# Mutating a minibinder against a Burkholderiales 3'-5' exoribonuclease

The target is a 3'-5' exoribonuclease from Burkholderiales, or possibly one domain of it.

Target sequence: MTRVFFDTEFEGLFPGAKLISIGFVTEDDATFYAELTDTYSTEACGQFCRKFVLPLLDGGDAETTLEQLRVDLRVWLESLGKIVTLICDSPRDVAQLDFIFPNGLPAGCQVHTLGYIDNWRRRILNFRGRLHKKNGFKAHHALHDAQVNKIIFT

Starting binder: MRRRPMNEEELRDFVRFARSLARHIDDEDEVLDAFADLLASTRNFTGMSASTILRIMAKYGGPDPRYRRILRRLVRALGVPDAEVERYLRR

Co-folded model of the target and the binder:
């Protein structure tokens, strides 16, 4: 079984918010990261997203279309082994996976949402902040946020 | 609102978090305070007893001496007599 942490960024906390970026990291630090060019719009993004998410996008080689993401991510997930557990900290991240894979996850993939994490919120946020600083990871970057969760929950 | 006890995967996530605190924070007193906060909040939102949560932390926490030393300090800080401390720490 392979455990993979992932995180998403999207337009805001409203229904139907479009995916901006998605990052994955395995317990062995293999990564997949993508930024969508054809899903979200700056005009639809809330103020938090425009101020704290969009400026942190890598651009360049990270940029892809939704259709290319669907192909590349499926190949990458299938390369990880027969049983893959995708770990995130919010139902909103699950909804974004469903948006990418509307006909179901690749074979052997299952999702685990970190339970009760909001009930430890103050301790989790403080600890995440320390780990972001210690490792040079930027808060609200989807890959970096996933990497911090990998450190916490491995 | 009525909360349910954690399932096994959630329990393992909780203990992984506790272990990571012990691994990544140098000040053991700070980790002890974090463990106390986690115990209190987990009791509150799950309804699980302190005894149950402590046994889970011992069971899934593994053999790391620093983690186990801090867990022992937590058990003592909750008023458990020295003669009974090892009962909580059995894996």
């Amino acid at each position: 079984m392979t455990r993979v942490f992932f995180d998403t960024e999207f337009e805001g906390l409203f229904p139907g918010a479009k995916l901006i970026s998605i990052g994955f990291v395995t317990e062995d630090d293999a990564t997949f990261y993508a930024e969508l060019t054809d899903t979200y719009s700056t005009e639809a993004c809330g103020q938090f997203c425009r101020k704290f998410v969009l400026p942190l996008l890598d651009g360049g080689d990270a940029e892809t279309t939704l259709e290319q993401l669907r192909v590349d991510l499926r190949v990458w997930l299938e390369s990880l082994g027969k049983i893959v557990t995708l770990i995130c900290d919010s139902p909103r991240d699950v909804a974004q996976l469903d948006f990418i894979f509307p006909n179901g996850l690749p074979a052997g993939c299952q999702v685990h949402t970190l339970g009760y994490i909001d009930n430890w919120r103050r301790r989790i946020l403080n600890f995440r902040g320390r780990l972001h600083k210690k490792n040079g990871f930027k808060a609200h970057h989807a890959l970096h946020d996933a990497q911090v969760n990998k450190i916490i929950f491995t | 609102m009525r909360r349910r006890p954690m399932n096994e995967e959630e329990l393992r996530d909780f203990v992984r978090f506790a272990r990571s605190l012990a691994r990544h924070i140098d000040d053991e007193d700070e980790v002890l305070d974090a463990f106390a906060d986690l115990l209190a909040s987990t009791r509150n939102f799950t309804g699980m007893s302190a005894s149950t949560i402590l046994r889970i932390m011992a069971k899934y926490g593994g053999p790391d001496p620093r983690y186990r030393r801090i867990l022992r300090r937590l058990v003592r800080a909750l008023g458990v007599p020295d003669a009974e401390v090892e009962r909580y720490l059995r894996r």

Every structure and outcome here is a computer prediction, untested at the bench.

## Mutant 1

The binder gets lysine in place of Glu9, arginine in place of Glu10, leucine in place of Phe17 and tryptophan in place of His24. On the target, the glutamates touch His112 and Tyr116 respectively, Phe17 nestles among Trp120, Arg123, Ile124, Phe127, Ile152 and Phe153, and His24 meets Phe127, Leu131 and Ile151.

The modelled interface deteriorates sharply. Hydrogen bonds to the target's His112, Tyr116 and Trp120 disappear, and Leu17 no longer reaches Arg123. The charge reversals and the smaller leucine are all plausible culprits.

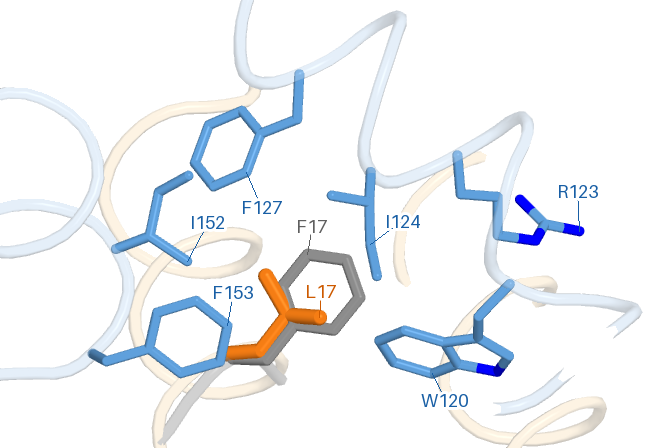
Leucine in place of Phe17 near Trp120, Phe127 and Phe153, with the old side chain gray, the new one orange and target residues blue. Throughout, dashed lines are the polar contacts of just the one model drawn; only those that persist from model to model count as bonds in the text.

## Mutant 2

This mutant has glutamine in place of Glu10, leucine in place of Arg23 and tyrosine in place of Ile25. Glu10 rests on the target's Tyr116, Arg23 grazes Ile151 and Thr154, and Ile25 leans on Phe127.

It ranks far lower than the starting design. Tyr25 adds a hydrogen bond to the target's Arg130, but Gln10 only brushes Gly115, Leu23 finds no lasting partner, and the binder's His24 leaves Leu131. The lost packing may outweigh the new bond.

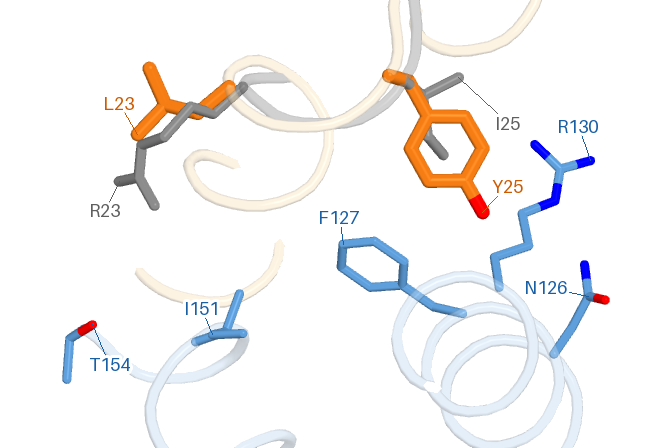
Tyrosine in place of Ile25 and leucine in place of Arg23, with the target's Phe127, Arg130 and Ile151.

## Mutant 3

Here we have asparagine in place of Glu9, tyrosine in place of Phe14 and leucine in place of Phe45. Glu9 hydrogen-bonds to the target's His112, Phe14 contacts Trp120, and Phe45 lies against Tyr116 and Asn119.

The combination is computed to be unfavorable. Tyr14 bonds to the target backbone at Gly115 and Ile117, while Asn9 scarcely reaches His112 and Leu45 moves to Ile117. Weaker anchoring at His112 and Tyr116 could be responsible.

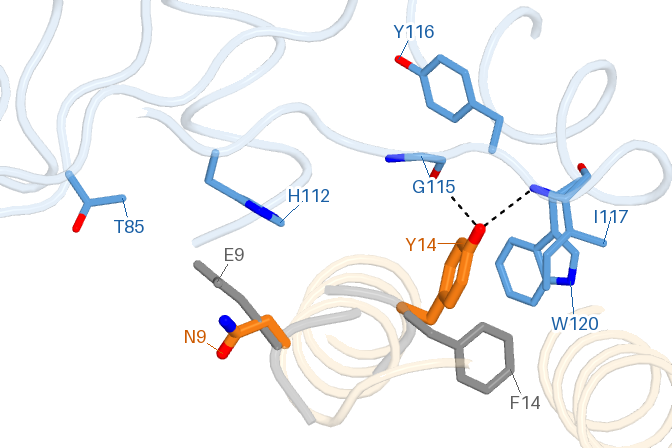
Tyrosine in place of Phe14 and asparagine in place of Glu9, with the target's His112, Gly115, Ile117 and Trp120.

## Mutant 4

The mutations are asparagine in place of Asp13, leucine in place of Phe14, glutamate in place of His24 and glutamate in place of Asn44. Asp13 touches the target's His112, Leu114 and Phe153, Phe14 touches Trp120, and His24 touches Phe127, Leu131 and Ile151. Asn44 has no regular partner.

The modelled interface improves, making this the running best. Glu24 keeps histidine's packing and adds a salt bridge and a backbone hydrogen bond to the target's Lys134. Asn13 bonds to the Gly115 backbone, Leu14 stays on Trp120, and Glu44 skims Asn119. The new polar links probably help, though no mutation is tested alone.

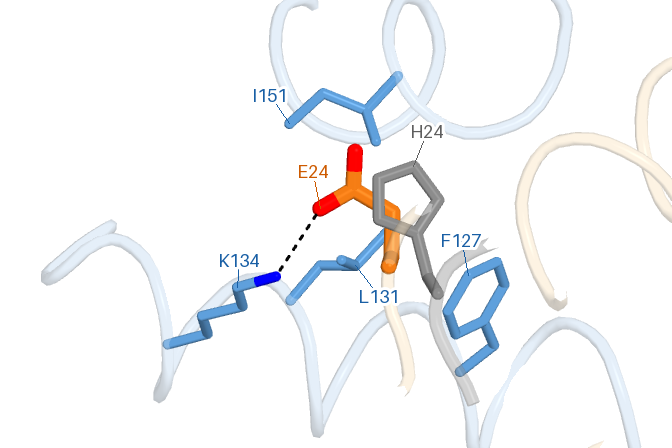
Glutamate in place of His24, with the target's Phe127, Leu131, Lys134 and Ile151.

## Mutant 5

Next come phenylalanine in place of Leu14, isoleucine in place of Arg16 and histidine in place of Glu24. Leu14 sits on the target's Trp120, Arg16 touches Phe153 near the target's similarly charged Arg3, and Glu24 pairs with Lys134.

A large predicted loss follows. Ile16 removes the like-charge pairing and Phe14 still meets Trp120, but His24 gives up the salt bridge. That suggests the acid matters, although the other mutations may contribute.

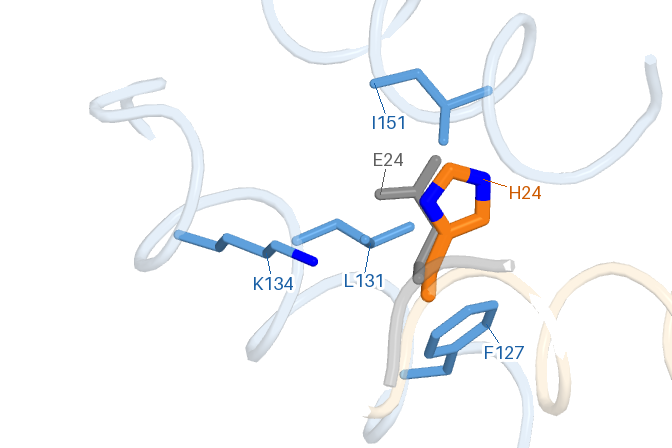
Histidine in place of Glu24, with the target's Phe127, Leu131, Lys134 and Ile151.

## Mutant 6

This one carries tryptophan in place of Leu21, tryptophan in place of Ala34 and tyrosine in place of Phe45. Those residues contact the target's Phe127, Arg123, and Ile117 and Asn119, respectively.

The set is predicted to be very damaging. Both tryptophans now press on the target's Phe127, while Tyr45 keeps its predecessor's partners. Crowding around Phe127 is a possible cause.

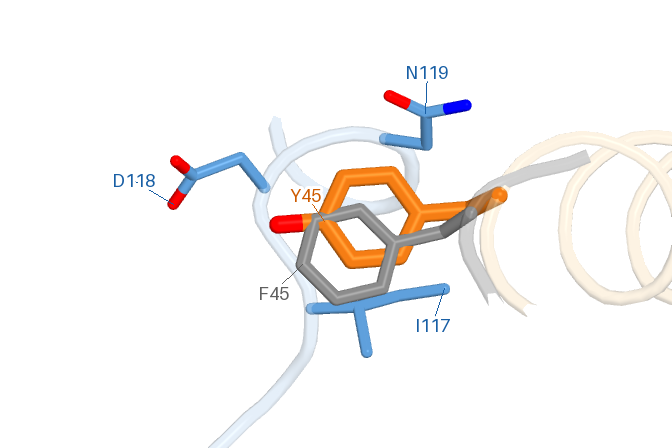
Tyrosine in place of Phe45, with the target's Ile117, Asp118 and Asn119.

## Mutant 7

The binder takes leucine in place of Glu10, alanine in place of Ser20 and leucine in place of Glu24. Glu10 lies on the target's Tyr116 and Ile117, Ser20 touches Phe127 and bonds to the Ile152 backbone, and Glu24 holds Lys134.

This mutant ranks far below the running best, and no reliable binding arrangement emerges. Leucine cannot form a salt bridge to the target's Lys134, which may be part of the cause.

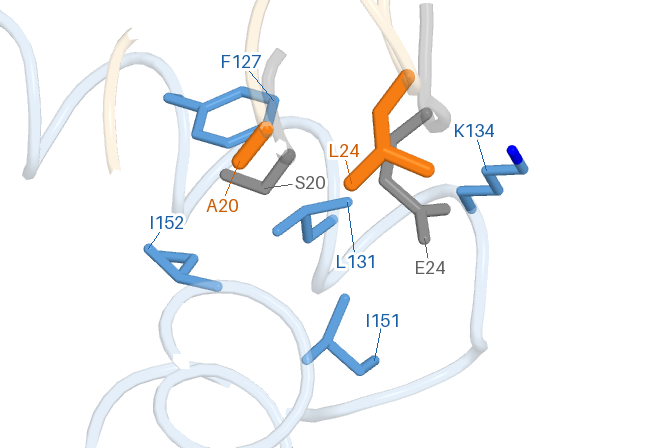
Leucine in place of Glu24 and alanine in place of Ser20, with the target's Phe127, Lys134 and Ile152.

## Mutant 8

Now the binder has glutamate in place of Met6, lysine in place of Glu24, phenylalanine in place of Leu38 and tyrosine in place of Phe45. Met6 and Leu38 contact the target's Trp120, Glu24 pairs with Lys134, and Phe45 touches Ile117 and Asn119.

The result is computed to be strongly unfavorable, with the binder's placement uncertain. Lys24 would face the target's Lys134, likely turning attraction into repulsion, and packing around Trp120 may also suffer.

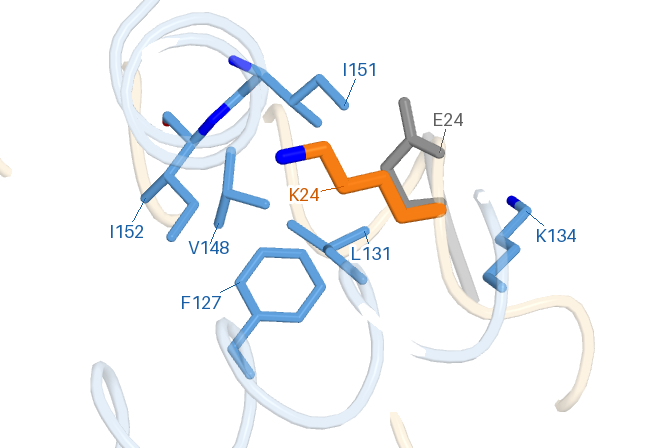
Lysine in place of Glu24, overlaid on the running best's pose near the target's Phe127, Leu131 and Lys134.

## Mutant 9

The binder's second helix receives isoleucine in place of Ala34, aspartate in place of Ser41 and glycine in place of Phe45. Ala34 touches the target's Arg123, Ser41 makes a backbone hydrogen bond with Asn119, and Phe45 rests on Ile117 and Asn119.

The trio is predicted to be advantageous and becomes the running best. Asp41 forms a salt bridge with the target's Arg123, joining the binder's Asp37 there. Ile34 and Gly45 make little or no contact, so the added charge pairing is the likeliest explanation, though it is not isolated.

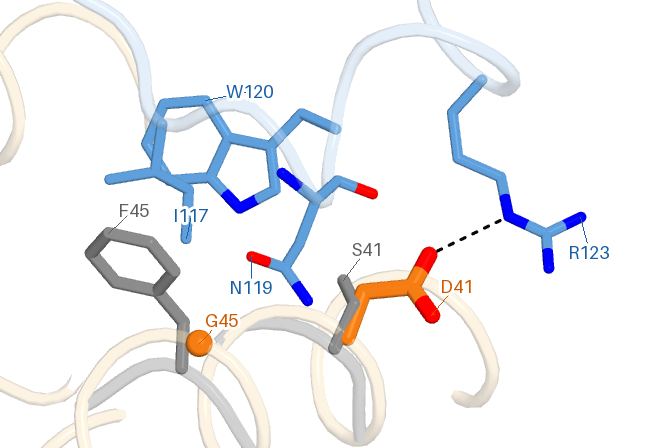
Aspartate in place of Ser41 and glycine in place of Phe45, with the target's Ile117, Asn119 and Arg123.

## Mutant 10

The mutations are lysine in place of Glu9, glutamine in place of Arg23, leucine in place of Glu24 and asparagine in place of Leu38. Glu9 and Arg23 bond to the target backbone at Gly115 and Ile151 respectively, Glu24 pairs with Lys134, and Leu38 contacts Trp120.

The predicted loss is severe, and the binder cannot be placed with confidence. Removing the acid at 24 and putting a polar amide against the target's Trp120 could both hurt.

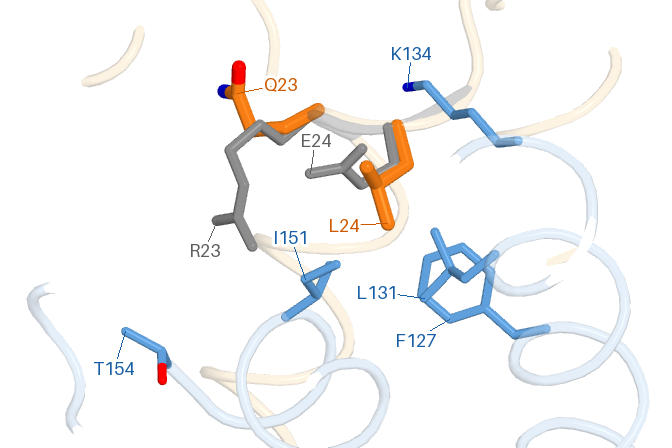
Leucine in place of Glu24 and glutamine in place of Arg23, overlaid on the running best's pose near the target's Lys134 and Ile151.

## Mutant 11

This mutant uses glutamine in place of Glu10, isoleucine in place of Leu14 and isoleucine in place of Leu21. Glu10 touches the target's Tyr116 and Ile117, Leu14 touches Trp120, and Leu21 touches Phe127.

The modelled interface deteriorates badly. Each new residue keeps the same partners, so the contacts do not explain it. Isoleucine branches close to the backbone and may suit this helix less well than leucine.

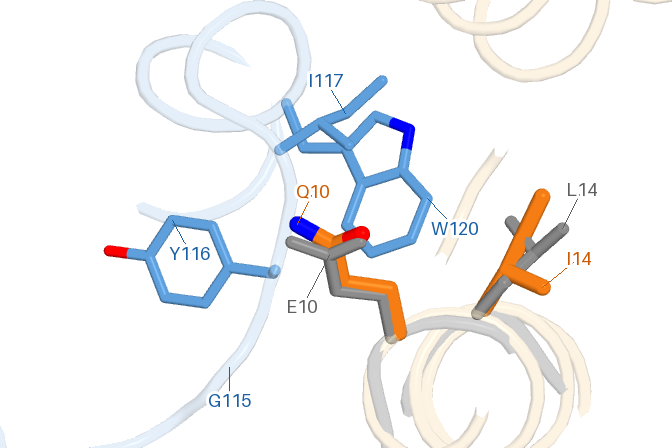
Glutamine in place of Glu10 and isoleucine in place of Leu14, with the target's Tyr116, Ile117 and Trp120.

## Mutant 12

Here the binder gets aspartate in place of Glu9, glutamine in place of Glu10 and alanine in place of Ser20. Glu9 bonds to the target's Gly115, Glu10 lies against Tyr116 and Ile117, and Ser20 bonds to Ile152.

The mutations are predicted to be tolerated, with essentially no change, and the running best stays. Asp9 keeps its bond to the target's Gly115 and adds one to His112, Gln10 retains its packing, and Ala20 still contacts Phe127 and Ile152 without the hydrogen bond. This suggests that Gln10 and Ala20 were not the main problems in earlier mutants.

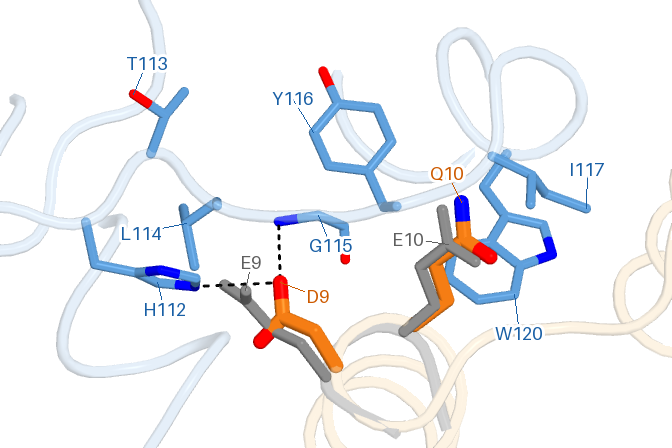
Glutamine in place of Glu10 and aspartate in place of Glu9, with the target's His112, Gly115, Tyr116 and Ile117.

## Mutant 13

Next are methionine in place of Glu10, tyrosine in place of Phe17, aspartate in place of Ile25 and lysine in place of Thr42. Glu10 contacts the target's Tyr116 and Ile117, Phe17 sits among Arg123, Ile124, Phe127 and Ile152, Ile25 meets Phe127 and Arg130, and Thr42 bonds to Trp120.

The mutant ranks much lower and yields no trustworthy pose. A hydroxyl at 17 and a charge at 25 may sit poorly on this largely hydrophobic surface.

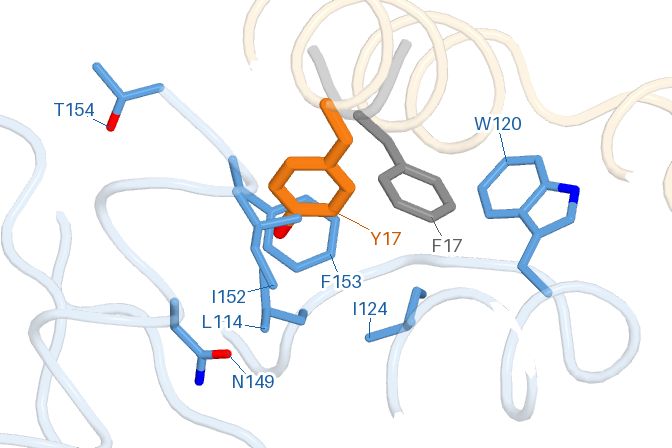
Tyrosine in place of Phe17, overlaid on the running best's pose near the target's Trp120, Ile124, Ile152 and Phe153.

## Mutant 14

This design has lysine in place of Arg23, glutamine in place of Asp37, arginine in place of Asp41 and proline in place of Thr46. Arg23 bonds to the target's Ile151, both aspartates pair with Arg123, and Thr46 touches Ile117.

The changes are computed to be highly unfavorable, and the binder shifts position. Gln37 still hydrogen-bonds to the target's Arg123, but the salt bridges there vanish. Arg41 contacts Asn119, while Lys23 and Pro46 disengage. Lost charge complementarity probably contributes, and proline may distort the helix.

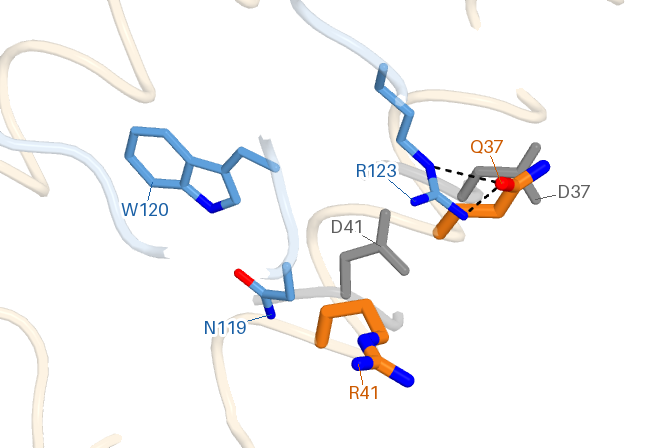
Arginine in place of Asp41 and glutamine in place of Asp37, with the target's Asn119, Trp120 and Arg123.

## Mutant 15

The binder receives leucine in place of Glu10, lysine in place of Arg16, leucine in place of Arg23 and arginine in place of Glu30. Glu10 touches the target's Tyr116 and Ile117, Arg16 touches Phe153, Arg23 bonds to Ile151, and Glu30 pairs with Arg130.

A heavy predicted loss results, with no dependable model of the complex. Arg30 would confront the target's Arg130, so repulsion is a reasonable suspect.

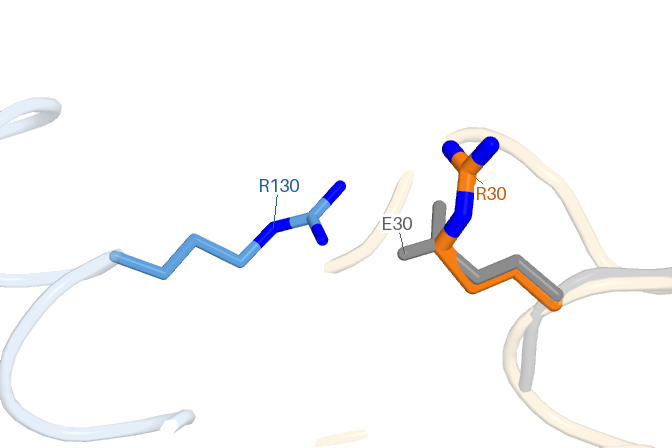
Arginine in place of Glu30, overlaid on the running best's pose beside the target's Arg130.

## What the target wants

The best design overall is mutant 9, which also carries the mutations of mutant 4. It ranks far above the start, and its interface is predicted with confidence.

Final binder: MRRRPMNEEELRNLVRFARSLAREIDDEDEVLDIFADLLADTREGTGMSASTILRIMAKYGGPDPRYRRILRRLVRALGVPDAEVERYLRR

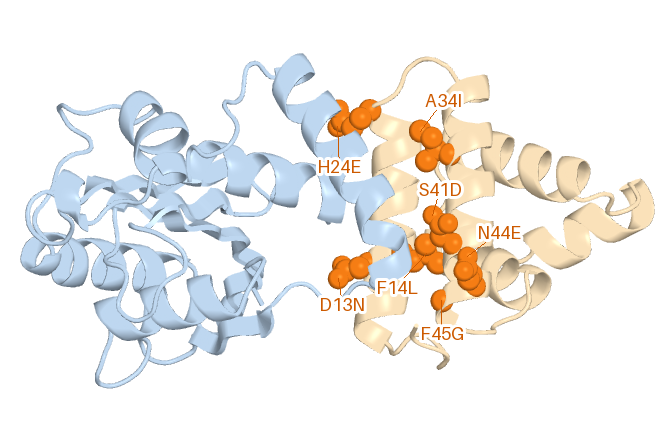
The final complex, with the target pale blue, the binder pale orange and side chains that differ from the start as orange spheres.

The predictions favor a hydrophobic center bordered by acids. The binder's Phe17, Leu21 and Ile25 cover the target's Phe127 and its neighbors, with a small serine or alanine at 20. The binder's Met6, Leu14 and Leu38 surround the target's Trp120, and Thr42 hydrogen-bonds to it.

Around that center, the favored binder acids are Glu24 for the target's Lys134, Glu30 for Arg130, and Asp37 and Asp41 for Arg123. Polar side chains at binder positions 9, 13 and 23 reach the target backbone at Gly115 and Ile151. Position 10 appears to accept glutamate or glutamine, and 45 needs no aromatic ring.

Because mutations always came in groups, individual blame is uncertain. Still, the predictions argue against neutralizing or reversing the acids that face the target's basic residues, crowding Phe127 with tryptophans, adding polar groups to the hydrophobic center, or swapping the first helix's interface leucines for isoleucines.